# Reading a minibinder interface, mutation by mutation

The target is an SRPBCC family protein from Bacillaceae: MKTIEYSIVIHKPVHEVFQYVEDLSKRPNWESGVVKAKVINGNNYEKGATLQVTSKIVGKKVVAEADVVEFEENQKTECVANKPFTHIITNIYEPLSNESTRLIRKGTADPDEVKKFFKFATPMVMKMMEKNLKETSETLKEQLEKKLVD

The starting design is a minibinder of 66 residues: DIDREVSKNKKLSDEAKSFVFRIVEMIRNKDSSKKILELIVLLVEDFDDDELEAAMRILLKYLDRQ

The site centers on a largely helical stretch of the target, where Phe118, Phe120, Ala121, Met124, Val125, Met128 and Met129 form a hydrophobic surface. The target's Lys119, Lys127, Lys131, Asn132 and Glu135 supply polar groups along the same stretch. Its Ser32 loop and the segment from Lys56 to Val58 complete the site.

The binder meets this surface mainly with helices 3 and 4. Helix 3 presents Ser33, Ile36, Leu37, Ile40, Val41 and Val44, while helix 4 presents Leu52, Met56, Leu59, Leu60 and Leu63, flanked by Asp49 and Asp64.

The structures and binding effects described here, however plausible, are computed predictions and have not been measured. Each trial mutates the best design so far, called the parent sequence, and is compared with it.

## Trial 1: S33T/D64E

S33T/D64E is predicted to make the binder bind the target worse. At position 33, threonine keeps serine's hydrogen bonds to the target's Glu135 but loses touch with Lys131. On helix 4, Asp64 forms a salt bridge with the target's Lys127, whereas the longer Glu64 finds no lasting partner. Side-chain length may matter as much as charge there, though either mutation could be responsible. Neither is kept.

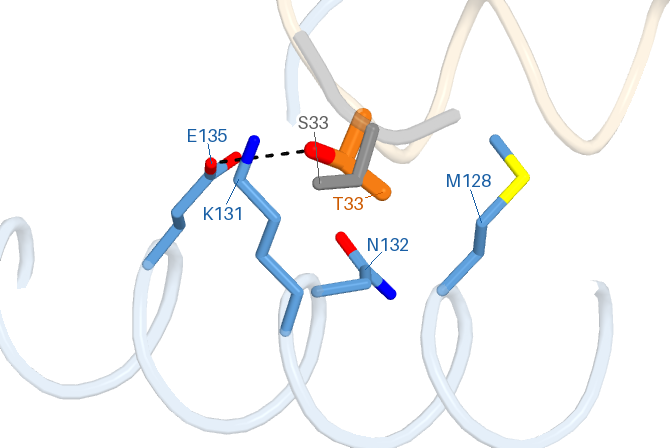
S33T beside the target's Met128, Lys131, Asn132 and Glu135, with the old side chain in gray, the new one in orange and target residues in blue. Each close-up shows one of several predicted models, with close polar atoms joined by dashes; the text follows the consensus of the predictions, so the two can differ.

## Trial 2: S33A/R57K

Introduced into the binder, S33A/R57K gives an improved predicted affinity. Ala33 gives up the hydroxyl's hydrogen bond to the target's Glu135 but keeps the backbone one, and still rests against Met128, Lys131 and Asn132. Position 57, on helix 4, has no stable contact with the target as arginine or lysine. Alanine's preference for helices may help, but no new contact explains the gain. Both mutations enter the parent sequence.

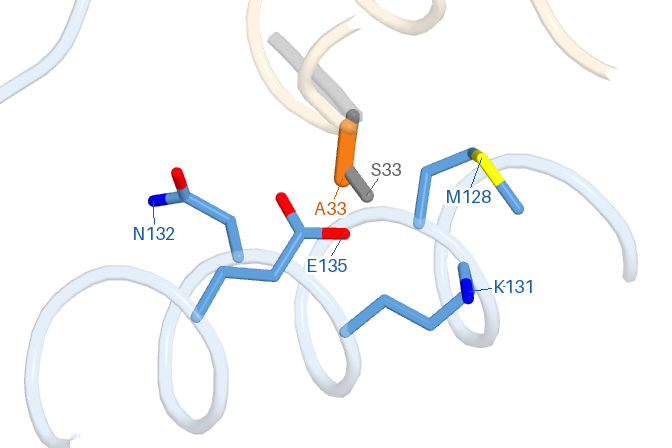
S33A with the target's Met128, Lys131, Asn132 and Glu135.

## Trial 3: S32R/E38D

Predicted affinity after S32R/E38D stands above that of the parent sequence. In the loop before helix 3, the binder's Ser32 hydrogen-bonds to the target's own Ser32; arginine instead brushes the target's Glu135 and Thr139. Shortening Glu38 to aspartate moves its contact from the target's Ile57 to Val58, and the binder's Lys34 gains a hydrogen bond to the target backbone at Lys56. A positive charge near Glu135 and a better fit beside Val58 could each contribute. Both mutations are carried forward.

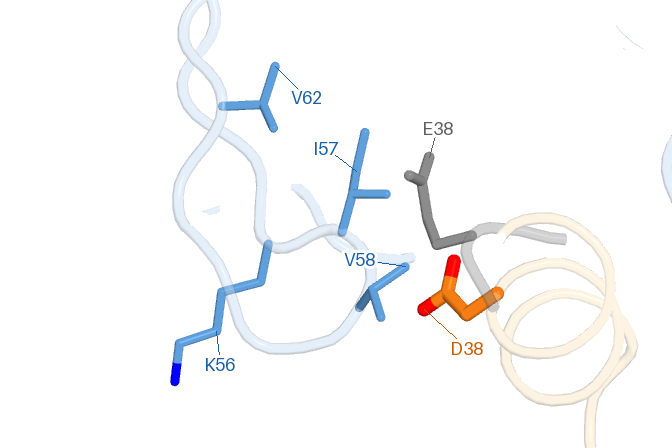
E38D near the target's Lys56, Ile57, Val58 and Val62.

## Trial 4: E53Y/L59Y

E53Y/L59Y is expected to make the design bind far worse. Both helix 4 positions keep their target partners, Phe120 for residue 53 and Met124 for residue 59. Elsewhere the binder's Ile23 reaches Met124, but its Ala33, Asp49 and Leu60 lose the target's Met128, Phe120 and Pro123, respectively. The bulk of one or both rings may disturb how the helices sit. The parent sequence stays as it is.

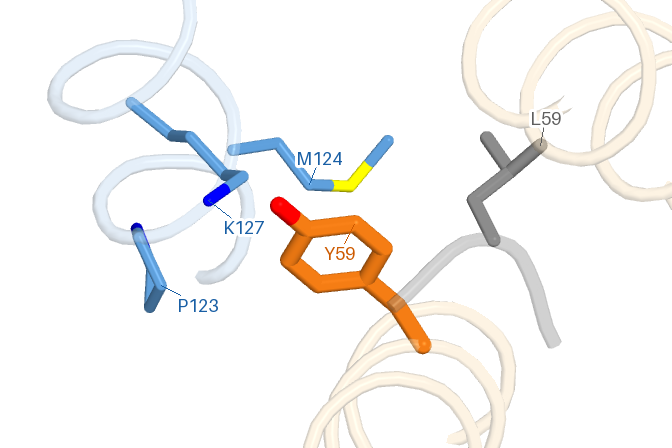
L59Y alongside the target's Pro123, Met124 and Lys127.

## Trial 5: L37N/L42Q

Placed in the binder, L37N/L42Q severely compromises the computed affinity. In the parent's helix 3, Leu37 lies against the target's Val125 and Met128, and Leu42 against Val58. The variant cannot be placed reliably on the target, so its contacts are unknown. Polar amides are probably poor substitutes here, since they must shed water to meet side chains that offer little hydrogen bonding in return. Both leucines stay.

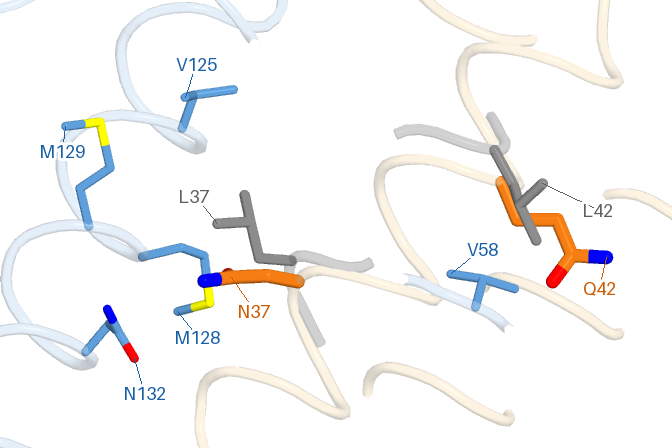
L37N/L42Q with the target's Val58, Val125, Met128, Met129 and Asn132.

## Trial 6: D49W

Modelled affinity after D49W falls below that of the parent sequence. Asp49, on helix 4, forms a salt bridge with the target's Lys119 and touches Phe120. Tryptophan touches both but cannot pair with the lysine's charge. Since this mutation comes alone, it suggests that the salt bridge is worth more here than extra hydrophobic surface. Asp49 is retained.

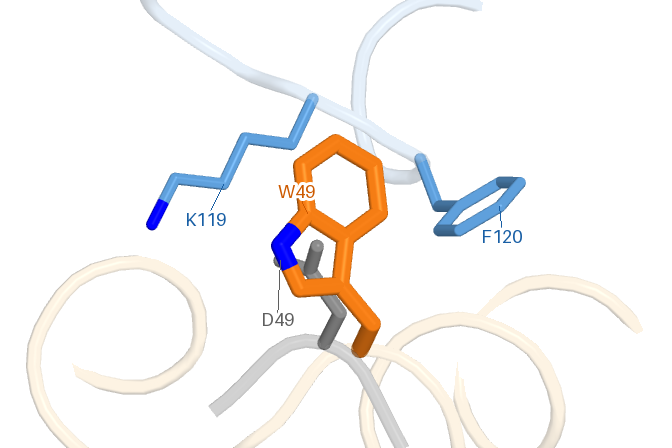
D49W next to the target's Lys119 and Phe120.

## Trial 7: K34R

K34R makes little difference to predicted binding. Lys34, early in helix 3, leans on the target's Ser32 and hydrogen-bonds to the backbone of Lys56. Arginine stays against Ser32 and bonds to that residue's backbone instead. This looks like an even exchange between long, positive side chains, and the parent sequence keeps its lysine.

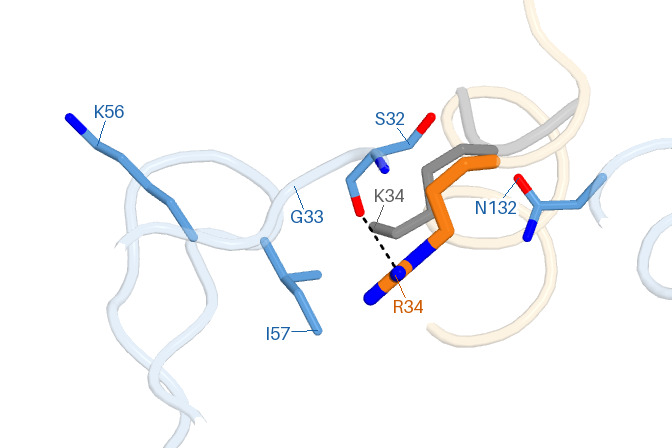
K34R among the target's Ser32, Gly33, Lys56, Ile57 and Asn132.

## Trial 8: L42I/E53Y

Introduced together, L42I/E53Y gives a predicted affinity that is badly compromised. In the parent, Leu42 contacts the target's Val58 and Glu53 contacts Phe120, but the variant has no trustworthy bound structure for comparison. Tyr53 has now appeared in two large losses, which makes it a suspect. It has not been tested alone, however, and isoleucine's branch near the backbone could also fit helix 3 poorly. Both are discarded.

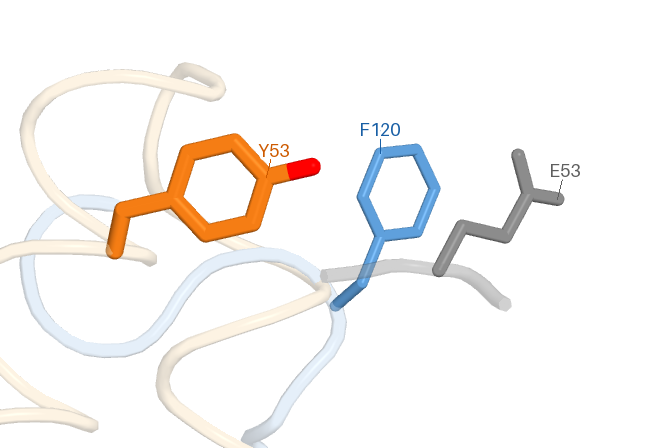
E53Y by the target's Phe120, with the variant laid onto the earlier design's pose.

## Trial 9: L52G

Computed affinity after L52G stands far below that of the parent sequence. Leu52 nestles against the target's Lys119 and Phe120, while glycine only grazes Phe120. The binder's Val44 picks up Phe120, but its Ala33 and Leu63 lose the target's Met128 and Met124, respectively. Removing the side chain probably costs hydrophobic packing, and glycine's flexibility may also loosen helix 4. Leu52 remains.

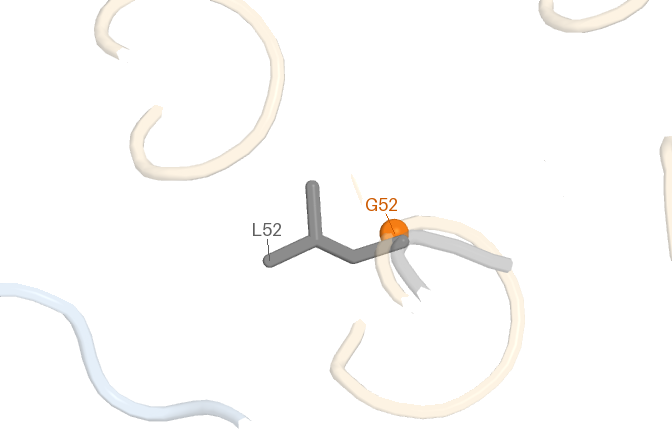
L52G, with the old binder laid onto the new pose and no target residue close enough to draw.

## Trial 10: K34S

With K34S, the binder is predicted to bind about as well as before. Serine loses lysine's hydrogen bond to the target's Lys56 backbone and makes only glancing contact with the target's Ser32 and Asn132. Together with K34R, this suggests that the bond adds little, perhaps because water is an equally good partner. The mutation is not adopted.

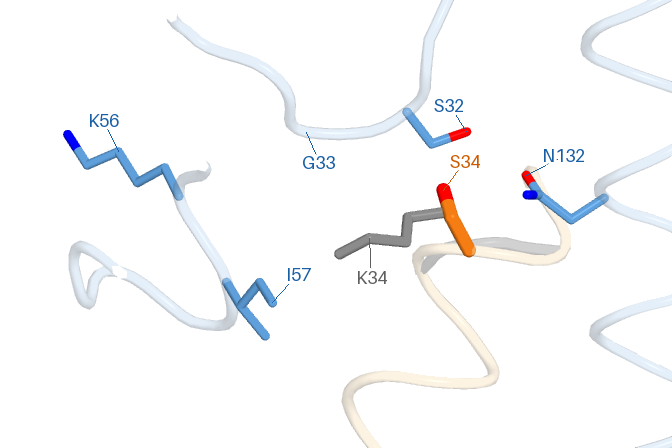
K34S with the target's Ser32, Gly33, Lys56, Ile57 and Asn132.

## Trial 11: R32P/V44I

Introduced into the binder, R32P/V44I leaves predicted affinity roughly conserved. Arg32 only skims the target's Glu135 and Thr139 in this parent, and proline keeps a faint contact with Glu135. On helix 3, Ile44 holds valine's contact with the target's Phe118 and adds Ala121, while Lys34 loses its bond to the target's Lys56. The mutations may each be neutral, or their effects may cancel. The parent sequence is unchanged.

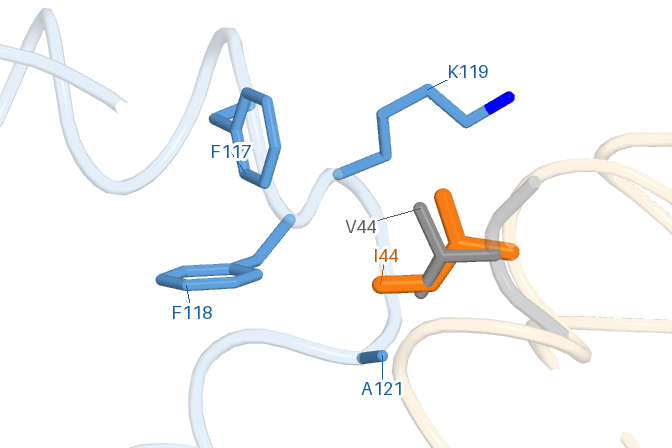
V44I beside the target's Phe117, Phe118, Lys119 and Ala121.

## Trial 12: I36F/L52V

Expected affinity after I36F/L52V lies far below that of the parent sequence. Phe36 touches the target's Met128 as isoleucine does, but Val52 loses leucine's hold on Lys119 and Phe120. The binder shifts: its Ile40 moves from the target's Met124 to Phe118, its Val44 leaves Phe118, and its Leu39 and Val41 pick up Val58 and Phe117. As with glycine, too short a side chain at position 52 is a plausible cause, though the larger ring at 36 may contribute. Neither mutation is kept.

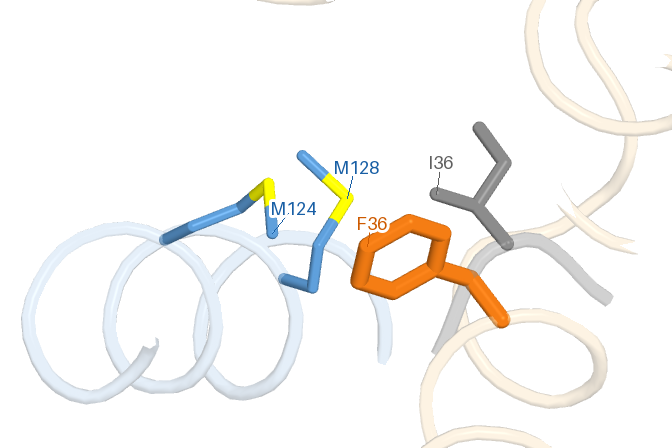
I36F near the target's Met124 and Met128.

## Trial 13: Y62F

Y62F is predicted to make the design bind the target better. This helix 4 position makes no persistent target contact with or without its hydroxyl, and the binder's Ala33 actually loses contact with the target's Met128. The contacts do not explain the improvement, although phenylalanine might suit the binder's own packing better. Phe62 joins the parent sequence.

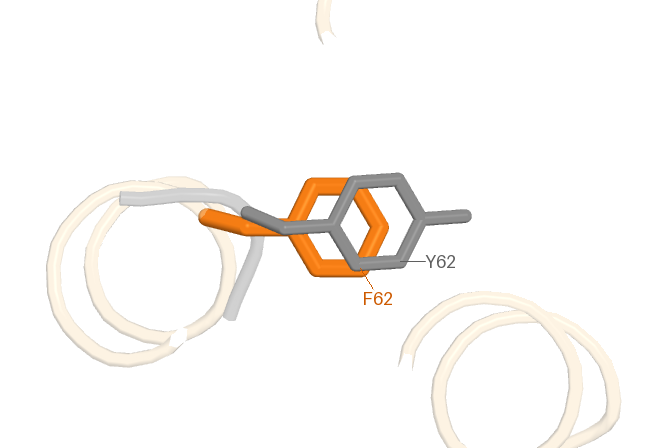
Y62F, with no target residue near enough to be drawn.

## Trial 14: E25T/D64N

Built into the binder, E25T/D64N compromises the modelled affinity. Position 25, on helix 2, has no regular target partner in either form. Asn64 still reaches the target's Lys127, but through a hydrogen bond in place of a salt bridge. Other contacts rearrange, and the binder's Asp31 loses a backbone hydrogen bond to the target's Lys131. The result agrees with trial 1 in pointing to aspartate at 64, though neither trial isolates it. The pair is dropped.

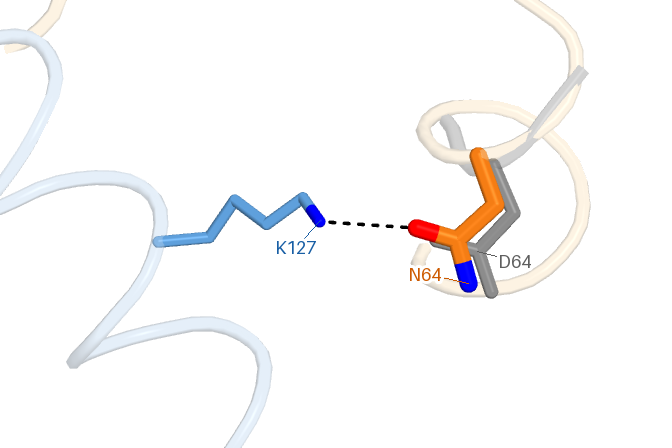
D64N with the target's Lys127.

## Trial 15: R32H/L52M

Predicted affinity after R32H/L52M stands below that of the parent sequence. In the current parent, Arg32 forms a salt bridge with the target's Glu135 and a hydrogen bond with Thr139. Histidine leaves both for the target's Ser32. Met52 keeps the target's Lys119 but loses Phe120, and the binder shifts, separating its Leu37 from the target's Val125. Either substitution could account for the decline, and neither is carried forward.

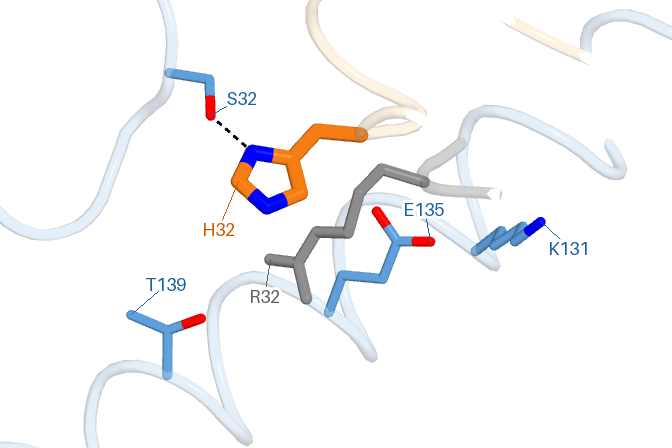
R32H amid the target's Ser32, Lys131, Glu135 and Thr139.

## Trial 16: K34G/D38Q

K34G/D38Q is computed to make binding much worse. Gly34 exchanges lysine's contacts with the target's Ser32 and Lys56 for a backbone hydrogen bond to Asn132. Asp38 touches the target's Val58 and bonds to its backbone, whereas Gln38 touches Ile57 and bonds to Ser55. The binder's Val41 also loses Val58. Since serine is tolerated at 34, the missing lysine side chain is an unlikely explanation by itself. Glycine may weaken helix 3, glutamine may fit less well, or both. The parent sequence stands.

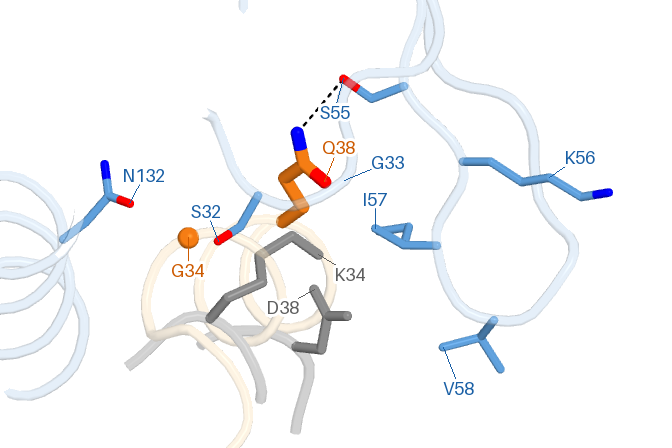
K34G/D38Q with the target's Ser32, Ser55, Lys56, Ile57, Val58 and Asn132.

## Trial 17: E53K

Introduced alone, E53K gives a predicted affinity that is essentially conserved. Glutamate and lysine both lie against the target's Phe120, so the contact probably depends on their flexible hydrocarbon stems more than on charge. That tolerance need not extend to a rigid ring like the tyrosine tried earlier. Glu53 stays.

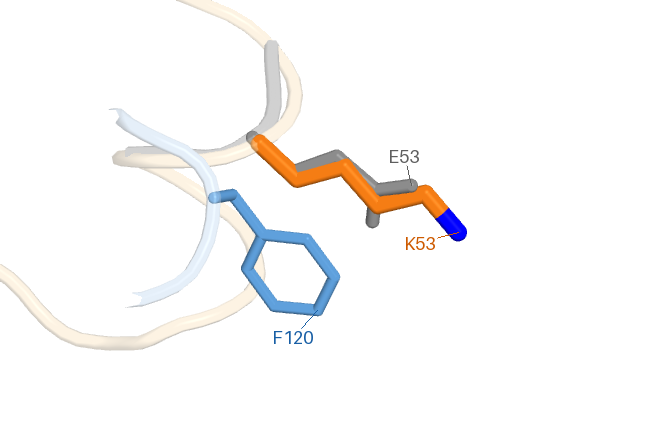
E53K beside the target's Phe120.

## Trial 18: V20S/V44I

Modelled affinity after V20S/V44I drops far below that of the parent sequence. In the parent, Val44 touches the target's Phe118, while Val20, on helix 2, has no sustained target contact. No dependable binding arrangement emerges for the variant. Because Ile44 is tolerated in trial 11, suspicion falls on Ser20, whose polar side chain might undermine the binder's fold. Both valines are retained.

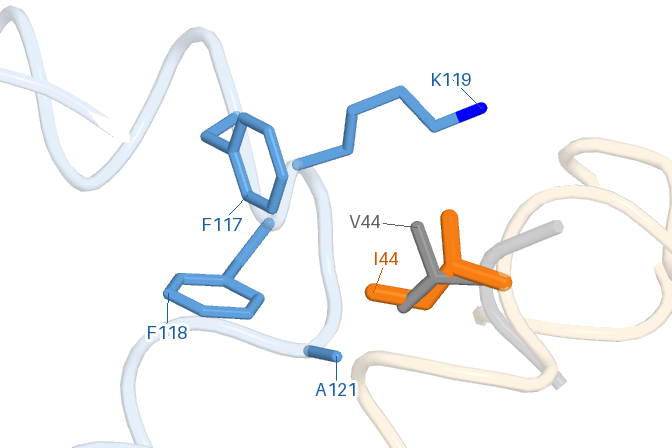
V44I with the target's Phe117, Phe118, Lys119 and Ala121, the variant laid onto the earlier design's pose.

## Trial 19: R32I

R32I is predicted to make the binder bind far worse. Isoleucine cannot reproduce arginine's salt bridge to the target's Glu135 or its hydrogen bond to Thr139, and the variant's position on the target is uncertain. Those bonds may be only part of the story, since proline also lacks them and is tolerated alongside V44I in an earlier parent. A branched hydrophobic residue may additionally suit this loop's shape poorly. Arg32 is kept.

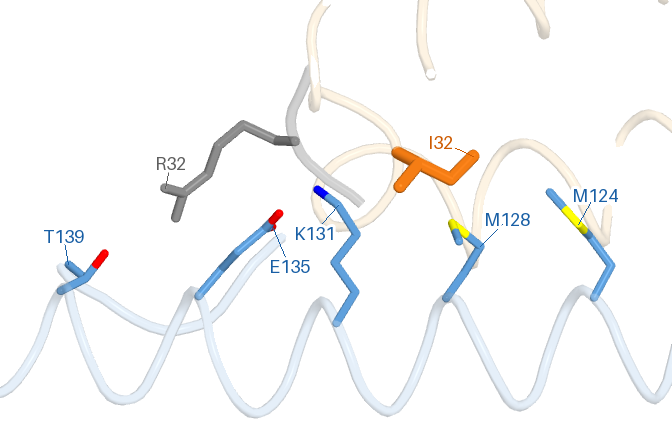
R32I with the target's Met124, Met128, Lys131, Glu135 and Thr139, the variant laid onto the earlier design's pose.

## The resulting design

The best design overall is the parent sequence established in trial 13: DIDREVSKNKKLSDEAKSFVFRIVEMIRNKDRAKKILDLIVLLVEDFDDDELEAAMKILLKFLDRQ

It carries S32R/S33A/E38D/R57K/Y62F. It is predicted to bind far better than the starting design, and its interface is modelled with confidence.

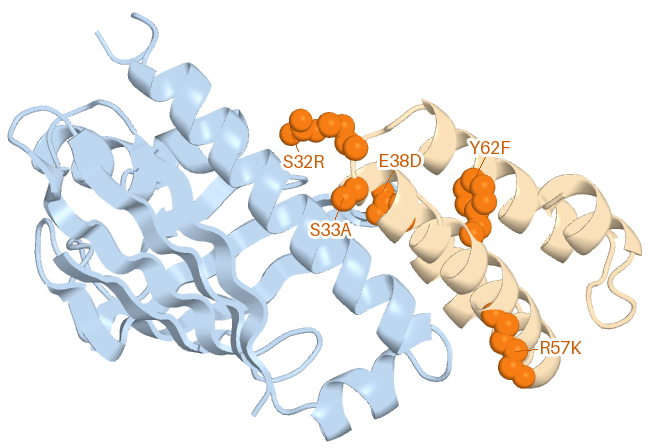
The whole final complex, with the target in pale blue, the binder in pale orange and the side chains that differ from the start as orange spheres.

## What this target wants from a binder

The predictions favor a hydrophobic face on two helices, covering the target from Phe118 to Met129 and reaching Val58. The binder's Ile36, Leu37, Ile40, Val41, Leu42, Val44, Leu52, Met56, Leu59, Leu60 and Leu63 provide it, though several are never varied. The clearest case is Leu52 against the target's Lys119 and Phe120, since every variant that replaces it fares worse.

Around that face, the models favor aspartates at binder positions 49 and 64, paired with the target's Lys119 and Lys127. They also favor arginine at 32 toward the target's Glu135 and Thr139, a small alanine at 33, and aspartate at 38 beside the target's Val58, although each of these three arrives with another mutation. Phenylalanine is preferred to tyrosine at binder position 62 without any lasting target contact. There is some freedom at position 34, which accepts lysine, arginine or serine, and at 53, which accepts glutamate or lysine.

The predictions argue against glycine at binder position 52, tryptophan at 49 and isoleucine at 32. Less directly, the paired mutations discourage tyrosines at 53 and 59, glycine in helix 3, and polar replacements for the leucines at 37 and 42 or for Val20, which may support the interface through the binder's fold.